# Side-chain substitutions in a minibinder against a Brevundimonas plasmid stabilization protein

The site on this Brevundimonas plasmid stabilization system protein posed a mixed chemical problem. Its helices and a neighboring strand presented hydrophobic side chains among many acidic ones, so a binder had to cover nonpolar surface without stranding the nearby carboxylates. All structures and outcomes here are model predictions, and experiments might show otherwise.

Target sequence: MGRSPAGAGGPDEAETRRAVVILTVSDQARRDIDAQIDWLAKRSPASAERALDAILSTFDLLQDFPLLGNETERGWREKKVEFGRDGYVICYVVRPADLFVVRFFHPRQDRGETGVES

Starting binder sequence: QEEEERRLRRMLEAFEAEFRAELPPEAAAPPPPPPPAASSVARVFRAARRFLFRNFAILKASGGPPAARRFFISLMRFLRGPLRRLLEARLEEQ

The two are predicted to dock like this:
């Protein structure tokens, strides 16, 4: 009995895609992201375009795999966005109804205000 | 509930209008611009549209109109600023 070719759309892939949750962005995280994109756009529109693309791709990844980010001591998760030398950090929590993005940082930003906010 | 659906529809229409107003209309413009500039702008807008529609599809499948409307409005507000900034920056280069 052969299982030679794995069929297109195997059970694991289908189950992974069905585990997707909606993603919501807090008002503060929206402002965080807007500030970074604005800063980049003034210096290099192409870099700002690539940064936004990287951010959205990371959101897509987290919607497929909500637990990929490292859980912190305070209970929220952090996922690195691969971009440029330093990248960015998405801070989020997984709630029953959604993946809620709380904050968004450049790694050299002051993180003293990081926390779970509405 | 019907108020929330109407509000979502208005927000979608405003986003699309703002989006169209910030990009040259393809029907009124010559063939697509040269690959480097057109592809990078088009790529970002495709990514934004894909993200938006993916989340709308998830909300629709979860069956809750109120959740769908709140999420969609929040997501539209999130995308509006960065997309406008990118468009403005590219138009200034031209």
């Amino acid at each position: 009995m052969g299982r030679s070719p794995a069929g297109a759309g195997g059970p694991d892939e289908a189950e992974t895609r069905r585990a997707v949750v909606i993603l919501t962005v807090s008002d503060q995280a929206r402002r965080d992201i807007d500030a970074q994109i604005d800063w980049l756009a003034k210096r290099s529109p192409a870099s700002a375009e690539r940064a936004l693309d990287a951010i959205l791709s990371t959101f897509d990844l987290l919607q497929d795999f909500p637990l990929l980010g490292n859980e912190t001591e305070r209970g929220w998760r952090e996922k690195k966005v691969e971009f440029g030398r330093d990248g960015y950090v998405i801070c989020y929590v997984v709630r029953p109804a959604d993946l809620f993005v709380v904050r968004f940082f450049h790694p050299r930003q002051d993180r003293g205000e990081t926390g779970v906010e509405s | 509930q019907e108020e929330e659906e109407r509000r979502l529809r208005r927000m979608l229409e405003a986003f699309e209008a703002e989006f169209r107003a910030e990009l040259p209309p393809e029907a009124a413009a010559p063939p697509p611009p040269p690959p480097p500039a057109a592809s990078s702008v088009a790529r970002v807008f495709r990514a934004a549209r894909r993200f938006l529609f993916r989340n709308f599809a998830i909300l629709k499948a979860s069956g809750g109109p109120p959740a769908a409307r709140r999420f969609f409005i929040s997501l539209m507000r999130f995308l509006r600023g960065p997309l406008r900034r990118l468009l403005e920056a590219r138009l200034e280069e031209q």

The 94-residue binder met the target through its second and third helices. Each trial substituted binder residues in the running best, initially the starting design.

## 1. G81R

G81, in the binder's third helix, only grazed target D34. The prediction for G81R was that binding deteriorated sharply. No reliable complex emerged, suggesting that arginine was too bulky here despite the nearby acid.

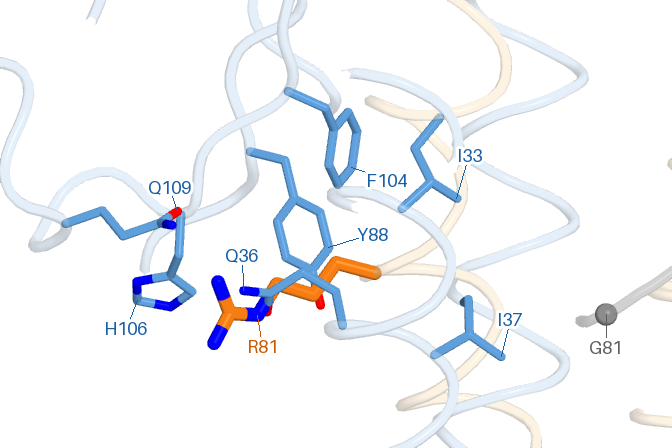
G81R overlaid on the earlier pose near target I33, Q36 and I37, with the old side chain gray, the new one orange and target residues blue. Dashes in these pictures mark polar contacts in a single prediction; only those that persist from model to model count as bonds in the text.

## 2. L59V, L86V and A89L

Binder L59 lay against target I22, L86 against A48 and E49, and A89 against A41 and P45. With L59V, L86V and A89L introduced, predicted affinity fell steeply. The binder had no well-defined placement. Shortening the leucines and enlarging the alanine may have spoiled the fit, but their effects were inseparable.

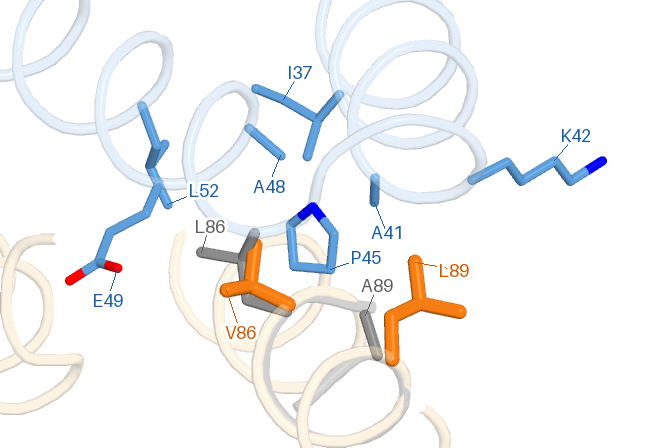
L86V and A89L with target A41, P45, A48 and E49.

## 3. V44R

V44, in the binder's second helix, rested on target E49 and L52. The V44R variant looked, by prediction, like a much worse binder than the running best. Its position was unresolved, possibly because a long side chain could not fit where compact valine had.

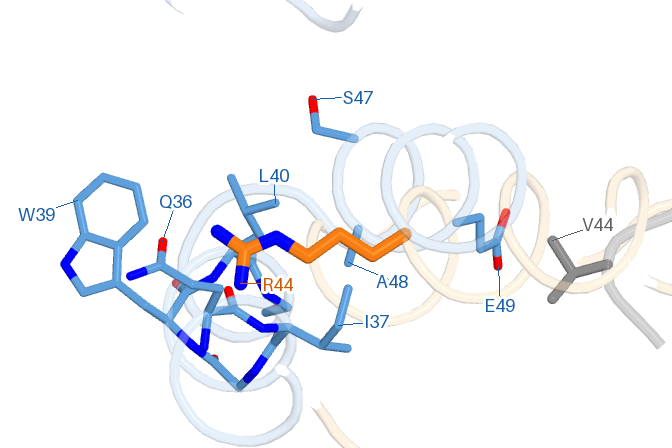
V44R overlaid on the earlier pose near target A48 and E49.

## 4. P82H

Binder P82 contacted target I37 and L52. The binder bearing P82H was predicted to engage the target far less tightly than the running best. No dependable arrangement was found. In this sequence and pose, the larger, polar ring may have lacked room or a hydrogen-bonding partner.

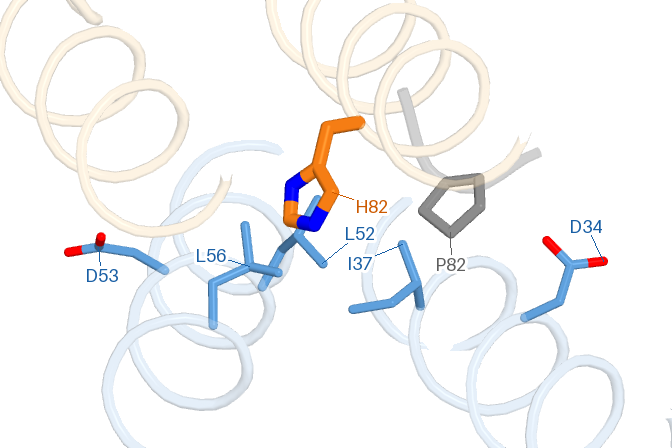
P82H overlaid on the earlier pose near target D34, I37 and L52.

## 5. F78W

Binder F78 sat among target V25, R30, I33, L56 and F59. Compared with the running best, the binder carrying F78W showed a large gain in predicted affinity, and the substitution was carried forward.

W78 kept the contacts with target V25, R30 and I33, gave up L56 and F59, and hydrogen-bonded to D34. The pose shifted: binder S74 formed hydrogen bonds to target R30, binder R77 no longer lay near that like charge, and binder P82 drew away from target I37 and L52. Tryptophan probably suited this boundary between nonpolar and acidic surface because its indole both packs and donates a hydrogen bond, although the shift may also have contributed.

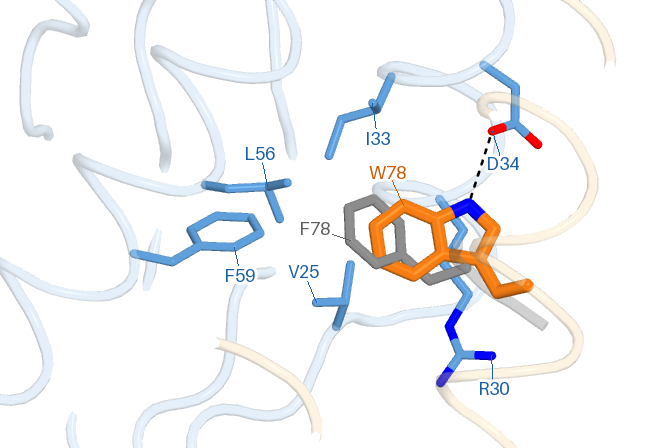
F78W with target V25, R30, I33, D34, L56 and F59.

## 6. N55R, I58V and W78L

Binder N55 touched target I22 and hydrogen-bonded to Q63 and the L23 backbone. Binder I58 covered target V20, V21 and I22, and W78 held its new contacts. For N55R, I58V and W78L together, computed binding deteriorated greatly. No credible complex formed. Lost hydrogen bonds and smaller hydrophobic groups were both plausible causes.

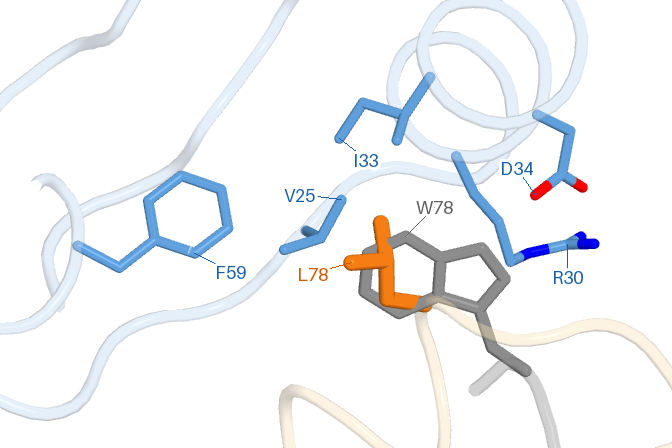
W78L with target V25, R30, I33 and D34.

## 7. R54K

Binder R54 formed salt bridges with target D60 and D64, hydrogen-bonded to the D60 backbone and lay against Q63. When R54K was introduced, predicted affinity dropped substantially.

Lysine retained these interactions but sat near the positive target R18. Binder F71 lost target I22, while binder S40 gained packing on target E49. Repulsion or loss of arginine's broad guanidinium group may have mattered, though the contacts hardly explained so large a drop.

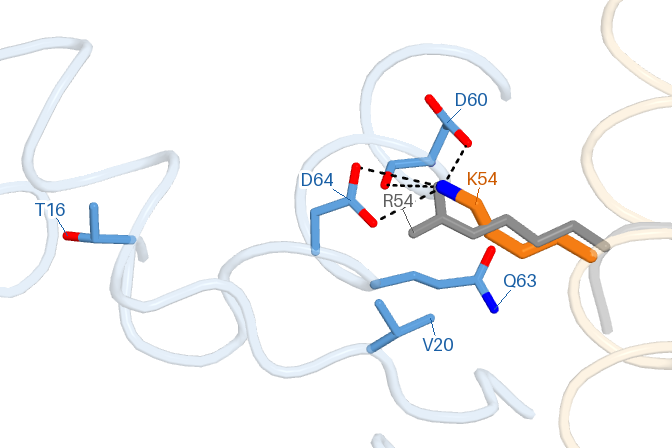
R54K with target D60, Q63 and D64.

## 8. N55R, F71E and W78L

Binder F71 lay on target I22 and T24, while N55 and W78 hydrogen-bonded as before. The N55R, F71E and W78L variant was modelled as a far worse binder than the running best.

R55 formed a salt bridge with target D60 and kept Q63, but lost the L23 backbone bond. E71 hydrogen-bonded to target Q63. L78 reached target F59 but could not bond to D34, and binder R50 lost its salt bridge to target D60. The lost polar contacts probably outweighed the new ones, though no substitution was isolated.

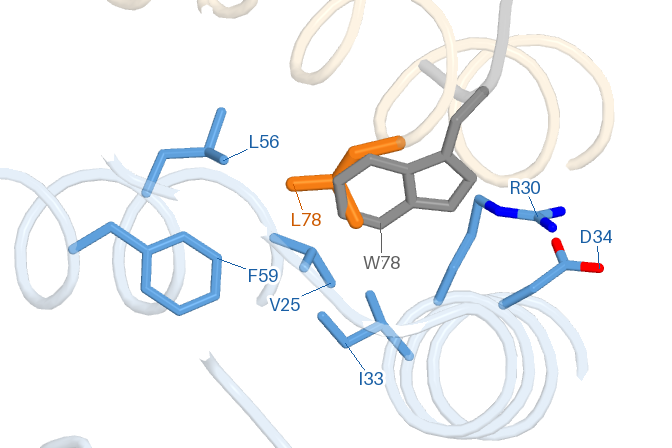
W78L with target V25, R30, I33, D34 and F59.

## 9. V44F

Binder V44 now touched target E49, L52 and D53. The binder bearing V44F was expected to engage the target much less tightly than the running best. Like the arginine variant, it lacked a settled pose, which pointed to limited space regardless of charge.

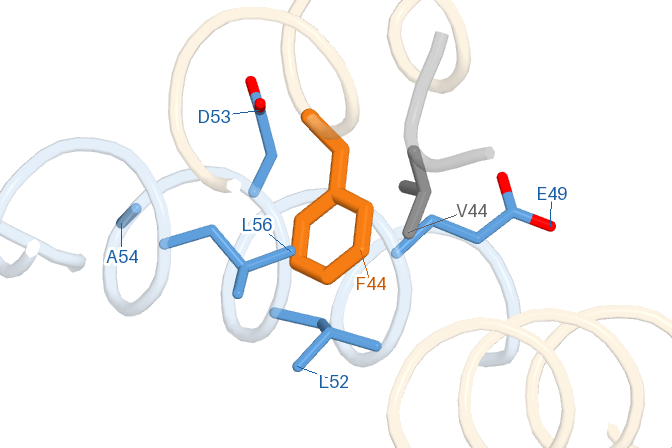
V44F overlaid on the earlier pose near target E49, L52 and D53.

## 10. S40F

Binder S40 hydrogen-bonded to target E49. Relative to the running best, S40F brought a large loss of predicted affinity. The binder could not be placed reliably. Phenylalanine removed the hydroxyl and presumably crowded the carboxylate.

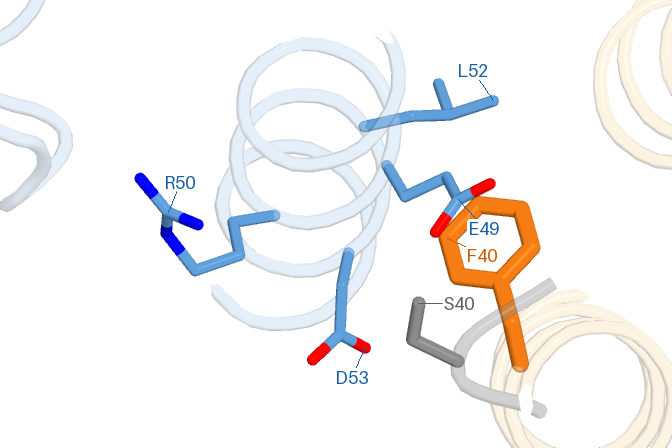
S40F overlaid on the earlier pose near target E49, R50 and D53.

## 11. S40N, F51M and F71S

Binder S40 bonded to target E49, F51 covered L23, L56 and F59, and F71 covered I22 and T24. The computed result for S40N, F51M and F71S was that binding deteriorated markedly.

N40 touched target E49 without hydrogen-bonding, M51 kept only F59, and S71 kept only T24. Binder L75 replaced W78 against target V25. Thinner hydrophobic coverage and the missing hydrogen bond may both have contributed.

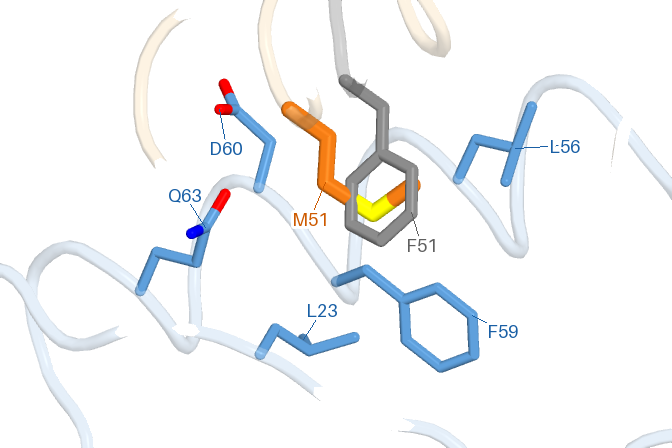
F51M with target L23, L56 and F59.

## 12. S40R, V41Y and W78L

Binder S40 and V41 both met target E49, and W78 linked the V25 and I33 patch to D34. With S40R, V41Y and W78L in place, predicted affinity fell heavily. No trustworthy pose resulted. The losses of serine and tryptophan echoed earlier trials, but the tyrosine's effect could not be judged.

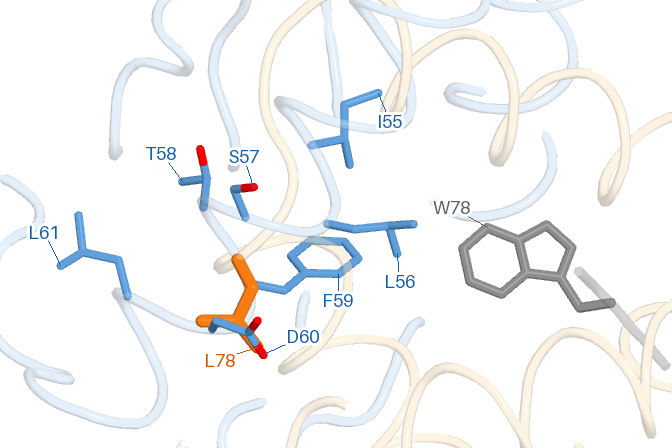
W78L overlaid on the earlier pose near target L56, F59 and D60.

## 13. R90I

Binder R90 formed a salt bridge with target E49. The R90I variant appeared, in the prediction, a far worse binder than the running best. Isoleucine still touched that glutamate but could not pair with its charge, the likely reason for the loss.

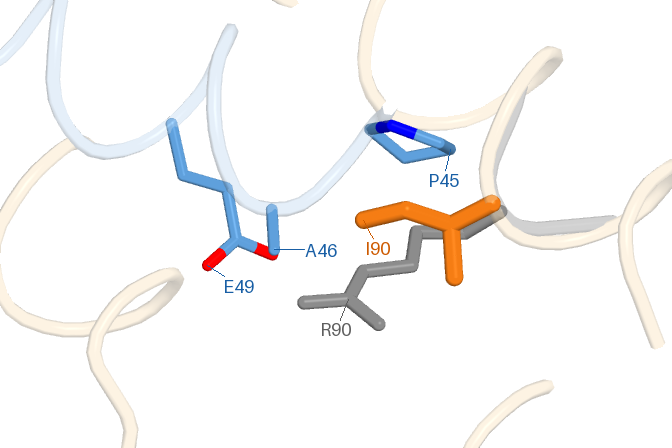
R90I with target P45, A46 and E49.

## 14. S40E, R85N and L86F

Binder S40 bonded to target E49, R85 formed salt bridges with D34 and D38, and L86 rested on A48 and E49. The binder bearing S40E, R85N and L86F was computed to engage the target far less tightly than the running best. Its placement was uncertain. An acid beside target E49, a lost positive charge and added bulk could each have interfered.

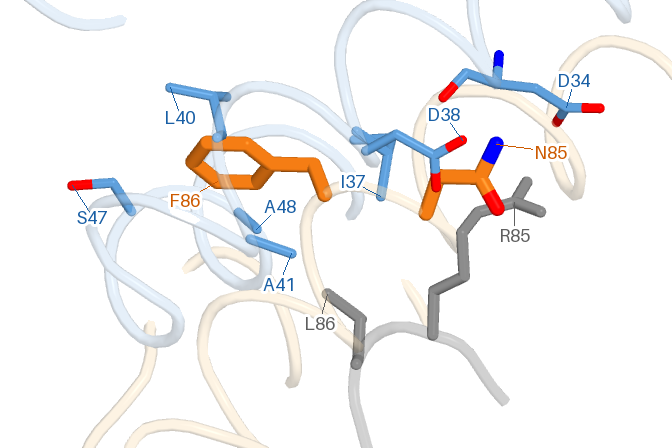
L86F and R85N overlaid on the earlier pose near target D34, D38 and A48.

## 15. V41F, R54M and R85S

Binder V41 touched target E49, R54 paired with D60 and D64, and R85 with D34 and D38. Against the running best, the binder carrying V41F, R54M and R85S showed a severe loss of predicted affinity. No convincing complex remained, plausibly because both acidic patches lost their arginine partners.

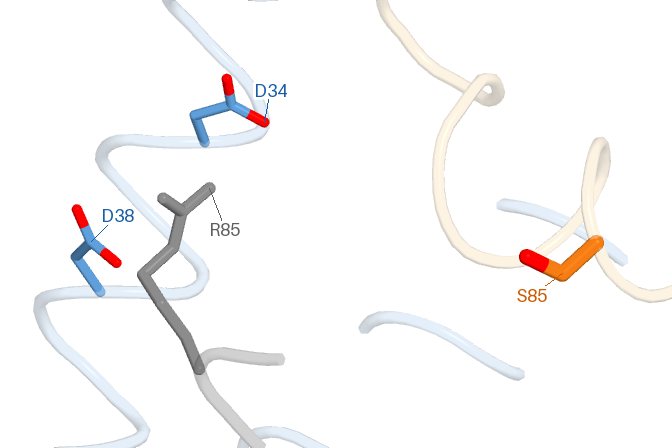
R85S overlaid on the earlier pose near target D34 and D38.

## 16. L86F

Binder L86 lay against target A48 and E49. For L86F alone, the prediction was that binding deteriorated considerably. The pose was again undefined, suggesting that a rigid ring fitted this helical surface poorly.

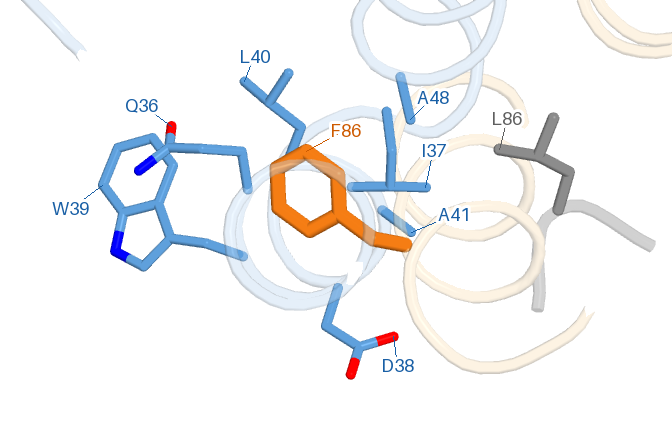
L86F overlaid on the earlier pose near target I37, A41 and A48.

## 17. V41Y, F71E and P82H

Binder V41 touched target E49, F71 covered I22 and T24, and P82 only brushed D34, I37 and L52. When V41Y, F71E and P82H were introduced, predicted affinity rose, and all three were retained.

Y41 lay against target E49 and hydrogen-bonded to it through the binder backbone. E71 kept target T24 and formed a salt bridge with R30. H82 hydrogen-bonded to target D34 and contacted I37 and L52. Binder L75 and L79 gained target V25 and L56, respectively.

Each substitution had appeared in a less favorable variant, and none could be credited alone. The shift accompanying W78 may have opened room that histidine lacked in trial 4.

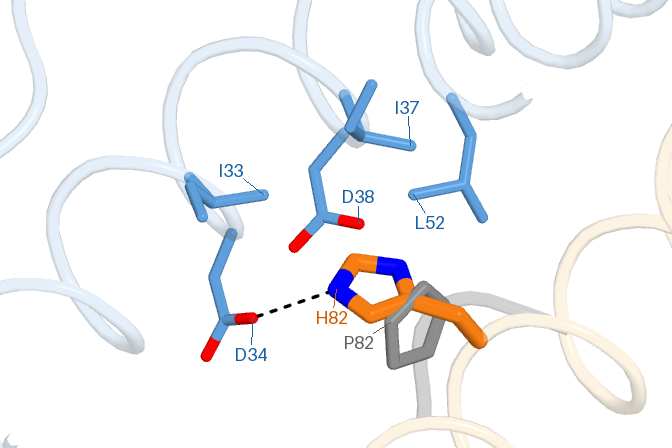
P82H with target D34, I37 and L52.

## The final design

The best design overall carried V41Y, F71E, F78W and P82H. It was predicted to bind far better than the starting design, with a confidently modelled interface.

Final binder sequence: QEEEERRLRRMLEAFEAEFRAELPPEAAAPPPPPPPAASSYARVFRAARRFLFRNFAILKASGGPPAARREFISLMRWLRGHLRRLLEARLEEQ

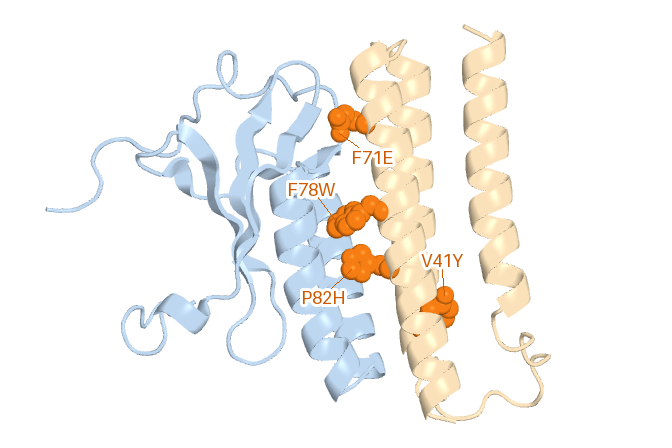
The final complex, with the target pale blue, the binder pale orange and side chains differing from the start as orange spheres.

## What the target asks of a binder

The predictions favored hydrophobic packing bordered by partners for the target's acids. The clearest gain came from tryptophan at binder position 78, covering target I33 while hydrogen-bonding to D34. Arginine was preferred over lysine at binder 54, facing target D60 and D64, and over isoleucine at 90, facing E49. Binder S40, V44, G81 and L86 were best left unenlarged.

Evidence from combined substitutions was weaker. It supported keeping binder F51 and I58 on hydrophobic surface, N55 on the target backbone and R85 beside target D38. Binder Y41, E71 and H82 were favored as a set alongside W78. The predictions argued against adding bulk at close contacts, removing salt-bridging arginines, or assuming that a positive charge would help merely because an acid lay nearby.